# Mutations in an antibody Fv against a Bacillus subtilis SASP protein

A leucine ends the target chain, offering a hydrophobic side chain beside backbone atoms that can accept hydrogen bonds. The target is the Sigma-G-dependent sporulation-specific SASP protein of Bacillus subtilis, and the binder is an antibody Fv. All structures and binding outcomes here are computed predictions, with no measurements behind them.

Target sequence: MDVTLGYLRESLSNHLENEVCQRICKKMLAKRYANEEEFVKDLDDNEMSFLNHVLEKEIKYAQNEQDQKRAKELNEVYELLL

Starting design: VH: QVQLVQSGAEVKKPGASVKVSCKASGYTFTDDPMHWVRQAPGQGLEWIGYIIIKYGLTYYNQKFKNRVTMTRDTSTSTAYMELSRLRSEDTAVYYCARINKSRRFSGYAMDIWGQGTTLTVSS VL: DIQMTQSPSSLSASVGDRVTITCKASQSLLFSGNNYLNWYQQKPGKAPKLLIYAASTLQSGVPSRFSGSGSGTDFTLTISPVQAEDFATYYCQQAYGIPLTFGAGTKLELK

Predicted starting complex, target first:
Amino acid sequence: MDVTLGYLRESLSNHLENEVCQRICKKMLAKRYANEEEFVKDLDDNEMSFLNHVLEKEIKYAQNEQDQKRAKELNEVYELLL
Amino acid sequence: QVQLVQSGAEVKKPGASVKVSCKASGYTFTDDPMHWVRQAPGQGLEWIGYIIIKYGLTYYNQKFKNRVTMTRDTSTSTAYMELSRLRSEDTAVYYCARINKSRRFSGYAMDIWGQGTTLTVSS
Amino acid sequence: DIQMTQSPSSLSASVGDRVTITCKASQSLLFSGNNYLNWYQQKPGKAPKLLIYAASTLQSGVPSRFSGSGSGTDFTLTISPVQAEDFATYYCQQAYGIPLTFGAGTKLELK
């Protein structure tokens, strides 16, 4: 799994009660993505919208915890959205 | 003095295509996505889609998916939207608008708009 | 799609009045304490201009007589006191979900 997508998977694990989150996680498990752009192209409207919100929150948390590596990796997905 | 400057008005016949340009200045063009919105005469605003300038990655409102193409040229800081197979219902003002996503939390608001490009589609 | 319902569709006011424009979303725009609702002003022949983002945050350069409030599904734009340059059409816009959608607009006219 791509290092960036590994960080994303970990962040999504905090939201598994959400049905949209479950669909995103299934996509990550069902297919080996070469990179973040390939993954984002596979998302539908609801998945894109949800992921954008989760990433904004998770980047803020990483920055508040001074986890620069995590914040940077998550931002690489975030800048591909909306 | 961040600004977006669009190409001039267009008059087209049904079935033709139009390509609208949007030139950015006063900010780093590749930092923020560009959105396109249209407004039919006397009507509200309708979102068309966006392009992630840095990567050229596009996402279109399903209403337009088969007729719209968004591109950019980073060497001229210019975004483009092309709409094909034009109909009279496509008569509208077309705007480009930036979402400043590099700002921490922005509500994903369109903080800078182009002046608009008027498209008239008539026989 | 998230529907945005604005009311009223138009209203008349005098300079100095307090006016209130409402916007209702067909679903909550709240995620983790943040409301994804924006307000724009549009004058005839001009592009929209951002006034308020994230429900209540004033855009830089916008006069403090403009304010936004509300959360979830119900939002309000308030102008107090109305000035001559405020006669325009006002739009709310949700940025919670794709497609991005706008209210139908509220036209503020001089009485």
């Amino acid at each position: 799994m791509d290092v960036t997508l590994g960080y994303l998977r970990e962040s999504l694990s905090n939201h598994l009660e959400n049905e949209v989150c479950q669909r995103i996680c299934k996509k990550m498990l069902a297919k080996r993505y070469a990179n973040e752009e390939e993954f984002v192209k596979d998302l539908d409207d609801n998945e894109m919208s949800f992921l954008n919100h989760v990433l904004e929150k998770e980047i803020k948390y990483a920055q508040n915890e001074q986890d620069q590596k995590r914040a940077k990796e998550l931002n690489e997905v975030y800048e591909l959205l909306l | 003095q961040v600004q977006l400057v669009q190409s001039g008005a267009e008059v087209k016949k049904p079935g033709a295509s139009v390509k609208v340009s949007c030139k950015a200045s006063g900010y780093t063009f590749t930092d923020d996505p560009m959105h396109w919105v249209r407004q039919a005469p006397g009507q509200g605003l309708e979102w068309i889609g966006y392009i992630i300038i840095k990567y050229g990655l596009t996402y279109y409102n399903q209403k337009f998916k088969n007729r719209v193409t968004m591109t950019r040229d980073t060497s001229t800081s210019t975004a483009y939207m092309e709409l094909s197979r034009l109909r009279s219902e496509d008569t509208a003002v077309y705007y480009c608008a930036r979402i400043n996503k590099s700002r921490r939390f922005s509500g994903y608001a369109m903080d800078i708009w182009g002046q608009g490009t008027t498209l008239t589609v008539s026989s | 799609d998230i529907q945005m319902t604005q009311s009223p569709s138009s209203l008349s006011a005098s300079v100095g009045d307090r006016v209130t424009i409402t916007c209702k979303a067909s679903q909550s725009l709240l995620f983790s304490g943040n409301n994804y609702l924006n307000w724009y002003q549009q004058k005839p022949g001009k592009a929209p201009k951002l006034l308020i983002y994230a429900a209540s945050t004033l855009q830089s350069g916008v006069p403090s007589r403009f304010s936004g409030s509300g959360s979830g599904t119900d939002f309000t734009l308030t102008i107090s006191p109305v000035q001559a340059e405020d006669f325009a059409t006002y739009y709310c816009q949700q940025a919670y979900g794709i497609p991005l959608t706008f209210g139908a607009g509220t036209k503020l006219e001089l009485k």

Numbering runs sequentially along each chain, following no antibody convention. Initially, the heavy chain gathers around target Tyr78 through Leu82, while the light chain lies against the helix bearing target His53. Each round mutates the current lead, beginning with the starting design, and is judged against it.

## Round 1: heavy-chain K101D, light-chain Y96S and L100V

Heavy-chain Lys101 hydrogen-bonds to target Asn52 and the backbone of Tyr78 and Leu81. Light-chain Tyr96 rests on target His53, and light-chain Leu100 grazes target Leu82. With these mutations, predicted binding deteriorates sharply. No reliable pose emerges, so the cause is unclear, and the starting design stays.

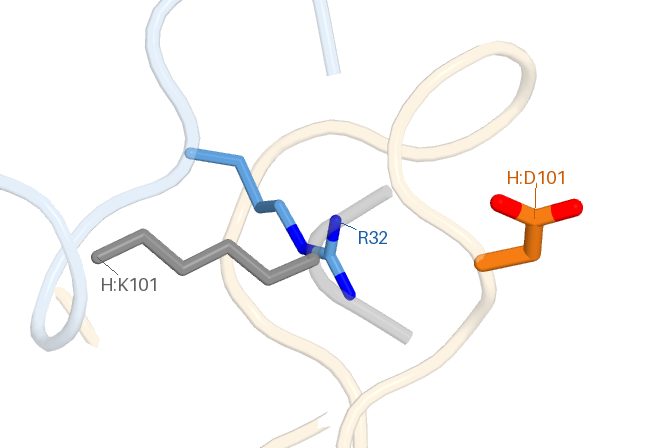
Heavy-chain K101D near target Arg32, with the old binder overlaid on the new pose (old side chain gray, new orange, target residues blue). Each close-up shows one of several predicted models, with close polar atoms joined by dashes; some don't hold up in repeat predictions, and the text doesn't count them.

## Round 2: heavy-chain P33L, light-chain F31Y

Heavy-chain Pro33 touches target Leu82, and light-chain Phe31 covers target Phe50, His53 and Val54. Grafting this pair onto the current lead greatly loosens its modelled grip. The variant cannot be placed with confidence and is dropped. Either larger side chain might crowd the interface.

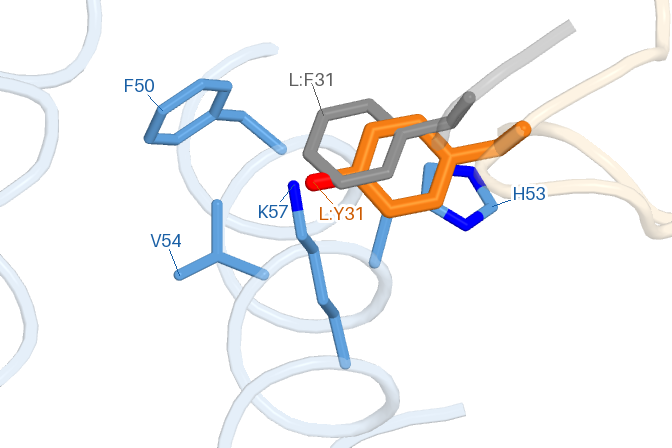
Light-chain F31Y beside target Phe50, His53, Val54 and Lys57.

## Round 3: light-chain Y96W and I98G

Light-chain Tyr96 meets target His53, while light-chain Ile98 lies against target Asp45, Met48 and Leu82. The variant is expected to bind less well and is set aside. Both positions keep their backbone hydrogen bonds, and the tryptophan still covers target His53. Glycine loses the isoleucine's packing, and heavy-chain Pro33 and His35 leave target Leu82, suggesting a less snug pocket.

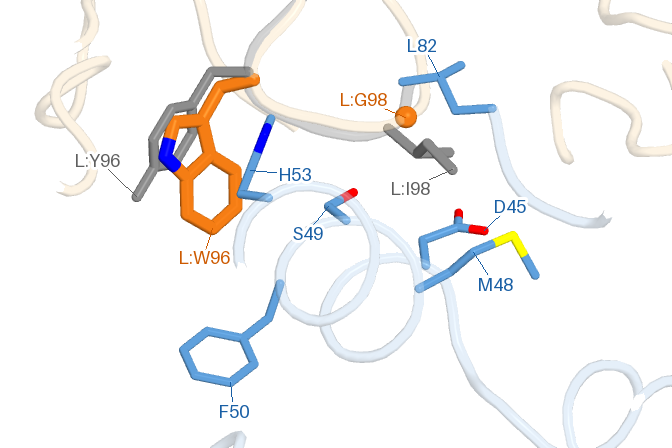
Light-chain Y96W and I98G with target Asp45, Met48, Ser49, His53 and Leu82.

## Round 4: heavy-chain Y55F, light-chain Y96V and I98G

Heavy-chain Tyr55 hydrogen-bonds to target Glu79 and touches Leu80; the light-chain pair contacts the target as in round 3. The result is a large loss of predicted affinity, and the lead stands. Removing a hydroxyl and shrinking the light-chain side chains may compound, but there is no dependable pose to confirm this.

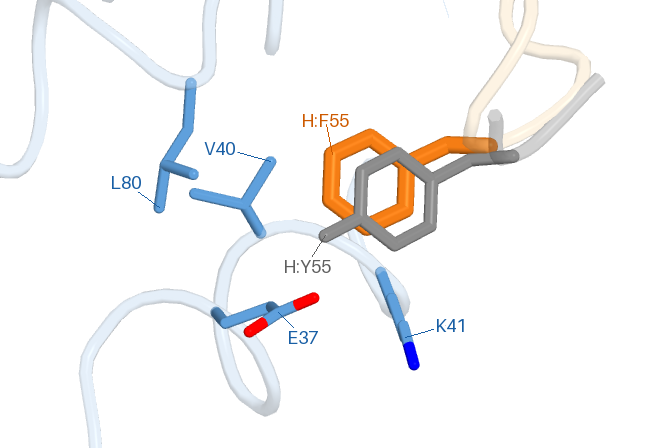
Heavy-chain Y55F near target Glu37, Val40, Lys41 and Leu80, with the old binder overlaid on the new pose.

## Round 5: heavy-chain Y108K, light-chain S32D and N34K

Heavy-chain Tyr108 hydrogen-bonds to target Asn52, Glu56 and Tyr78. Light-chain Ser32 bonds to target Lys57, while light-chain Asn34 has no stable contact. Predicted binding improves, and all three mutations are carried forward.

Heavy-chain Lys108 keeps the tyrosine's partners, now forming a salt bridge with target Glu56, and also bonds to the target's Leu82 backbone. Light-chain Asp32 pairs with target Lys60. Better charge matching probably helps, though no mutation is isolated.

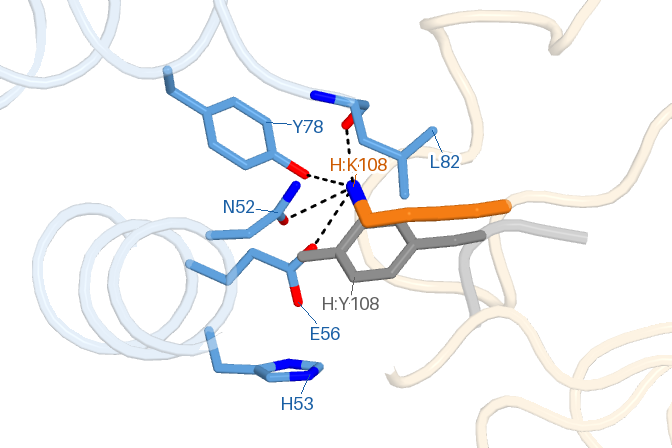
Heavy-chain Y108K among target Asn52, His53, Glu56, Tyr78 and Leu82.

## Round 6: heavy-chain Y55N and K108V

Heavy-chain Tyr55 engages target Glu79 and Leu80, and heavy-chain Lys108 holds the polar network just described. These mutations slightly loosen the predicted grip and are not kept. The asparagine bonds to target Glu37, while valine retains only packing against target Leu82. New hydrogen bonds from heavy-chain His35 and Lys101 may cushion the loss.

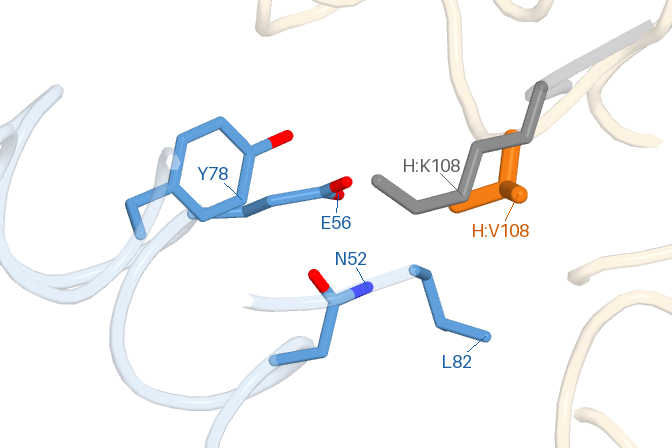
Heavy-chain K108V with target Asn52, Glu56, Tyr78 and Leu82.

## Round 7: heavy-chain F105Y and K108H

Heavy-chain Phe105 lies on target Glu56 and Ile59, and heavy-chain Lys108 pairs with the same glutamate. The variant is predicted to be less able to bind and is discarded. Histidine keeps hydrogen bonds to the target's side chains but lacks the salt bridge, and the tyrosine loses target Ile59. Either change could be responsible.

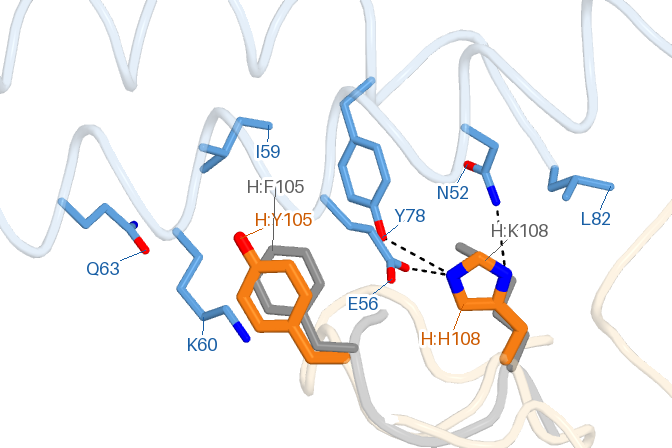
Heavy-chain F105Y and K108H near target Asn52, Glu56, Ile59, Tyr78 and Leu82.

## Round 8: heavy-chain K101N and S106E

Heavy-chain Lys101 now only brushes target Glu79, and heavy-chain Ser106 has no lasting contact. Predicted affinity shows a slight gain, making this the current lead. Neither new residue steadily touches the target, so any benefit appears indirect: heavy-chain Phe105 reaches target Lys60, and light-chain Tyr36 gains a hydrogen bond to target His53.

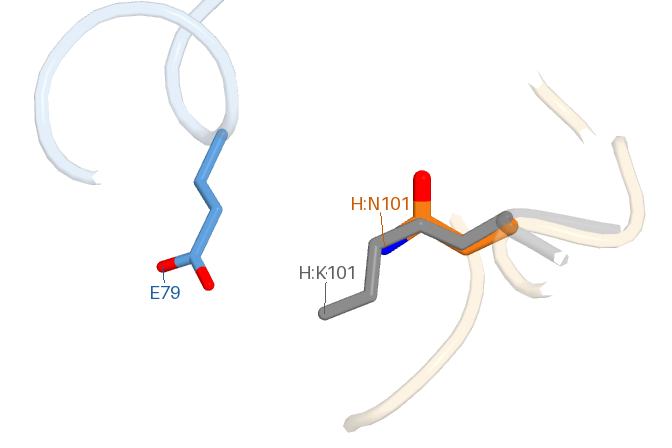
Heavy-chain K101N beside target Glu79.

## Round 9: heavy-chain I52R and R104L, light-chain I98K

Heavy-chain Ile52 and Arg104 rest on target Leu80 and Tyr78, respectively, and light-chain Ile98 on target Asp45 and Met48. Computed binding deteriorates, leaving the lead unchanged. The pose shifts: the new arginine pairs with target Glu79, which heavy-chain Lys54 and Tyr55 abandon for target Glu76. The leucine stays on target Tyr78, and the new lysine meets target Leu82. Putting charges at hydrophobic positions plausibly disturbs the fit.

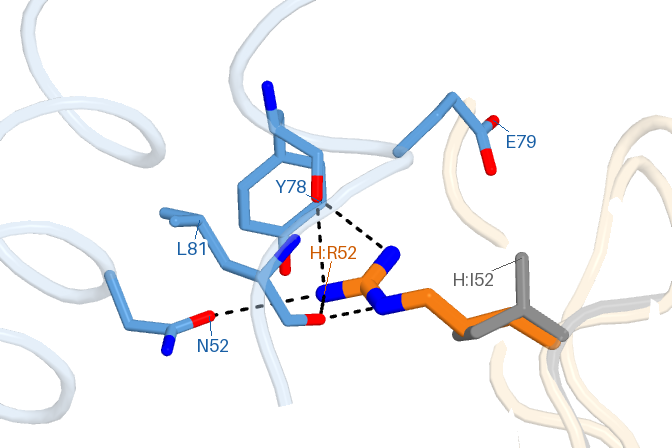
Heavy-chain I52R near target Asn52, Tyr78, Glu79 and Leu81, with the old binder overlaid on the new pose.

## Round 10: heavy-chain Y50S, light-chain F31S

Heavy-chain Tyr50 packs against target Leu82 and bonds to its backbone; light-chain Phe31 covers target His53 and Val54. Introducing both serines leaves the modelled grip about the same, and the lead is retained. Heavy-chain Ser50 still touches target Leu82, joined by heavy-chain His35 and Trp47, while light-chain Ser31 hydrogen-bonds to target His53. These contacts may offset the missing rings.

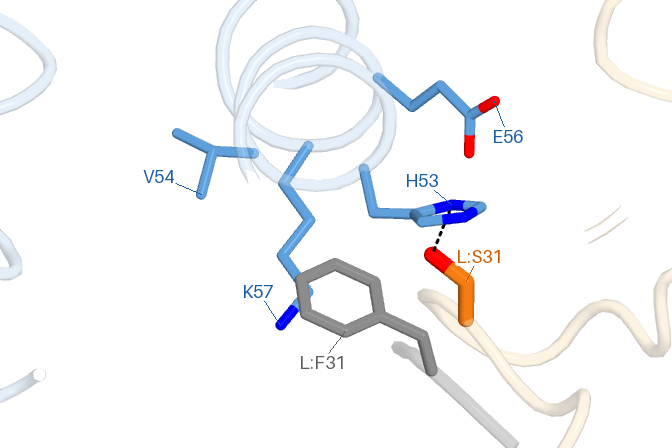
Light-chain F31S beside target His53, Val54, Glu56 and Lys57.

## Round 11: heavy-chain Y50L, light-chain I98H

Heavy-chain Tyr50 holds target Leu82, and light-chain Ile98 contacts target Asp45, Met48 and Ser49. The variant is expected to bind about equally well and is not adopted. The new leucine preserves packing against target Leu82, while histidine bonds to that residue's backbone, perhaps standing in for the tyrosine hydroxyl.

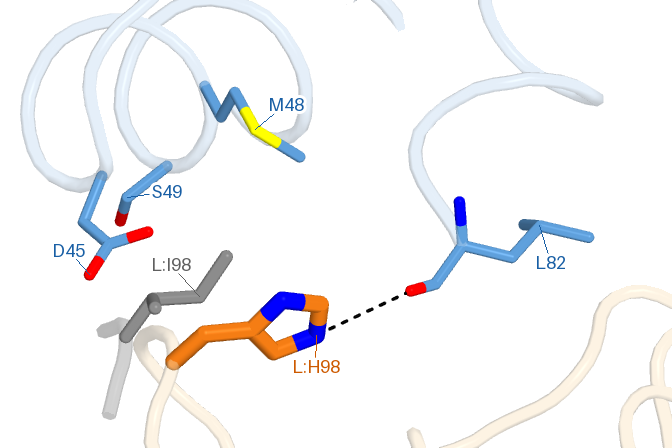
Light-chain I98H with target Asp45, Met48, Ser49 and Leu82.

## Round 12: heavy-chain K108Y, light-chain D32S

Both mutations restore starting residues. Heavy-chain Lys108 contacts target Asn52, Glu56, Tyr78 and Leu82, and light-chain Asp32 touches target Lys57. Predicted affinity falls, so the lead stays. Serine keeps the aspartate's contact, but tyrosine retains only target Leu82, pointing to the lysine's polar bonds as the likelier loss.

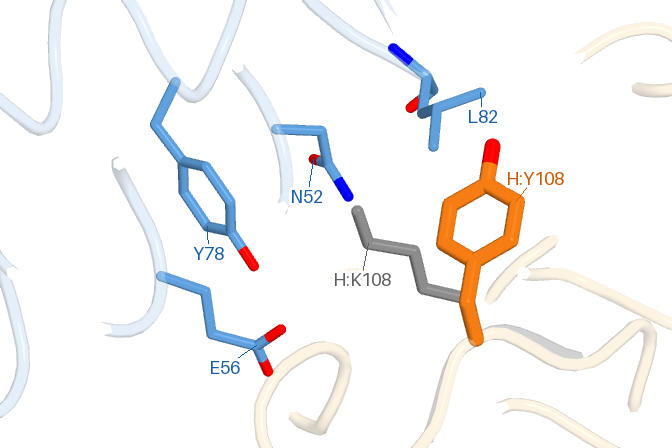
Heavy-chain K108Y among target Asn52, Glu56, Tyr78 and Leu82.

## Round 13: heavy-chain Y55F and F105R

Heavy-chain Tyr55 bonds to target Glu79, and heavy-chain Phe105 spans target Glu56, Ile59, Lys60 and Tyr78. Binding is predicted to deteriorate, and neither mutation is kept. The new phenylalanine touches target Glu79 and Leu80 without a hydrogen bond, while arginine gives up target Ile59 and Lys60. Both losses may contribute.

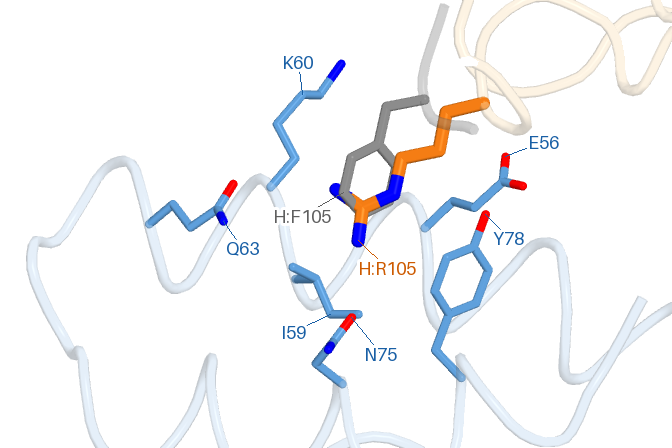
Heavy-chain F105R near target Glu56, Ile59, Lys60 and Tyr78.

## Round 14: heavy-chain S102M, light-chain A95L

Neither heavy-chain Ser102 nor light-chain Ala95 contacts the target consistently. Adding these mutations tightens the predicted grip, and the variant becomes the current lead. Methionine makes no steady contact, and the new leucine only skims target His53 and Leu82. The added bulk may settle neighbouring loops, since heavy-chain Lys108 gains a bond to the target's Leu81 backbone, but direct contacts explain little.

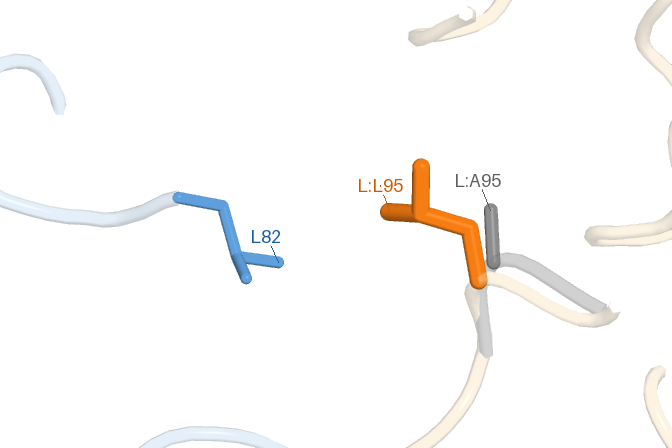
Light-chain A95L beside target Leu82.

## Round 15: heavy-chain I99A and K108R

Heavy-chain Ile99 lightly touches target Leu82, while heavy-chain Lys108 engages target Asn52, Tyr78, Leu81 and Leu82. The variant is expected to bind far less well and is rejected. Arginine bonds to the target's backbone but misses its Asn52, and alanine has no stable contact. Heavy-chain Pro33 and Tyr50 also lose interactions with target Leu82, suggesting a distorted pocket.

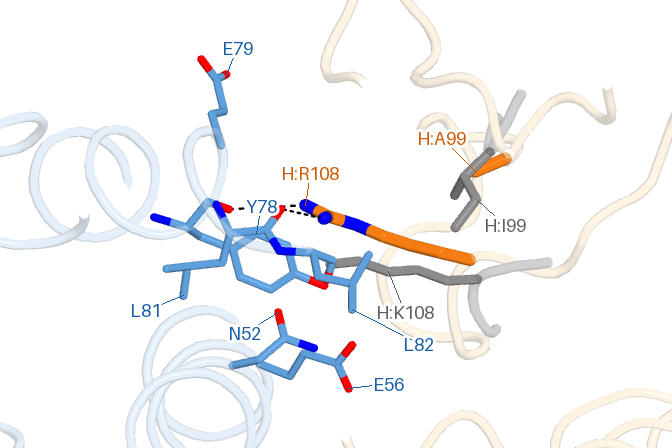
Heavy-chain I99A and K108R with target Asn52, Glu56, Tyr78, Leu81 and Leu82.

## The final design and what the target favors

The best design is the round 14 lead, carrying heavy-chain K101N, S102M, S106E and Y108K with light-chain S32D, N34K and A95L. It is predicted to bind far better than the start, through a confidently modelled interface.

Final design: VH: QVQLVQSGAEVKKPGASVKVSCKASGYTFTDDPMHWVRQAPGQGLEWIGYIIIKYGLTYYNQKFKNRVTMTRDTSTSTAYMELSRLRSEDTAVYYCARINNMRRFEGKAMDIWGQGTTLTVSS VL: DIQMTQSPSSLSASVGDRVTITCKASQSLLFDGKNYLNWYQQKPGKAPKLLIYAASTLQSGVPSRFSGSGSGTDFTLTISPVQAEDFATYYCQQLYGIPLTFGAGTKLELK

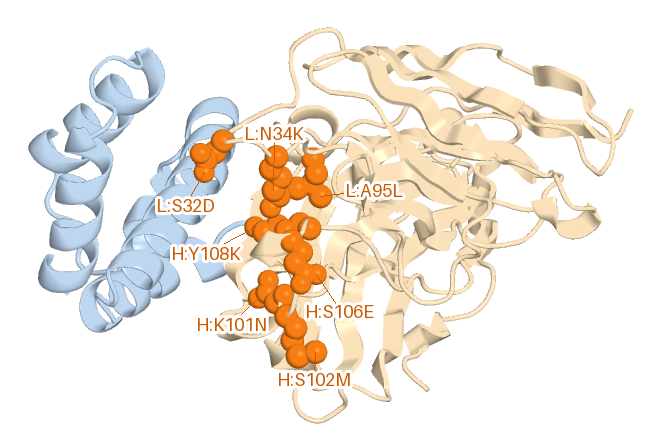
The final complex, with the target pale blue, the binder pale orange and side chains that differ from the start as orange spheres.

The predictions favor enclosing target Leu82 with hydrophobic and ring-shaped side chains, here heavy-chain Pro33, His35 and Tyr50 and light-chain Ile98. Beside them, heavy-chain position 108 appears to prefer lysine, whose flexible chain packs while its amine reaches target Asn52 and neighbouring acceptors. Heavy-chain Phe105 supplies a nonpolar ring over target Ile59 and Tyr78. Target Glu79 suits the positive charge of heavy-chain Lys54 and the hydroxyl of heavy-chain Tyr55. Light-chain Tyr36 and Tyr96 hold target His53, and light-chain Lys34 ultimately provides the salt bridge to target Glu56.

The rings at heavy-chain 50 and light-chain 31 seem replaceable when other contacts compensate. The predictions disfavor variants that replace heavy-chain Tyr55, Phe105 or Lys108, put glycine at light-chain 98, or add positive charges at heavy-chain 52 and light-chain 98 together. Because every round combines mutations, these preferences remain inferences.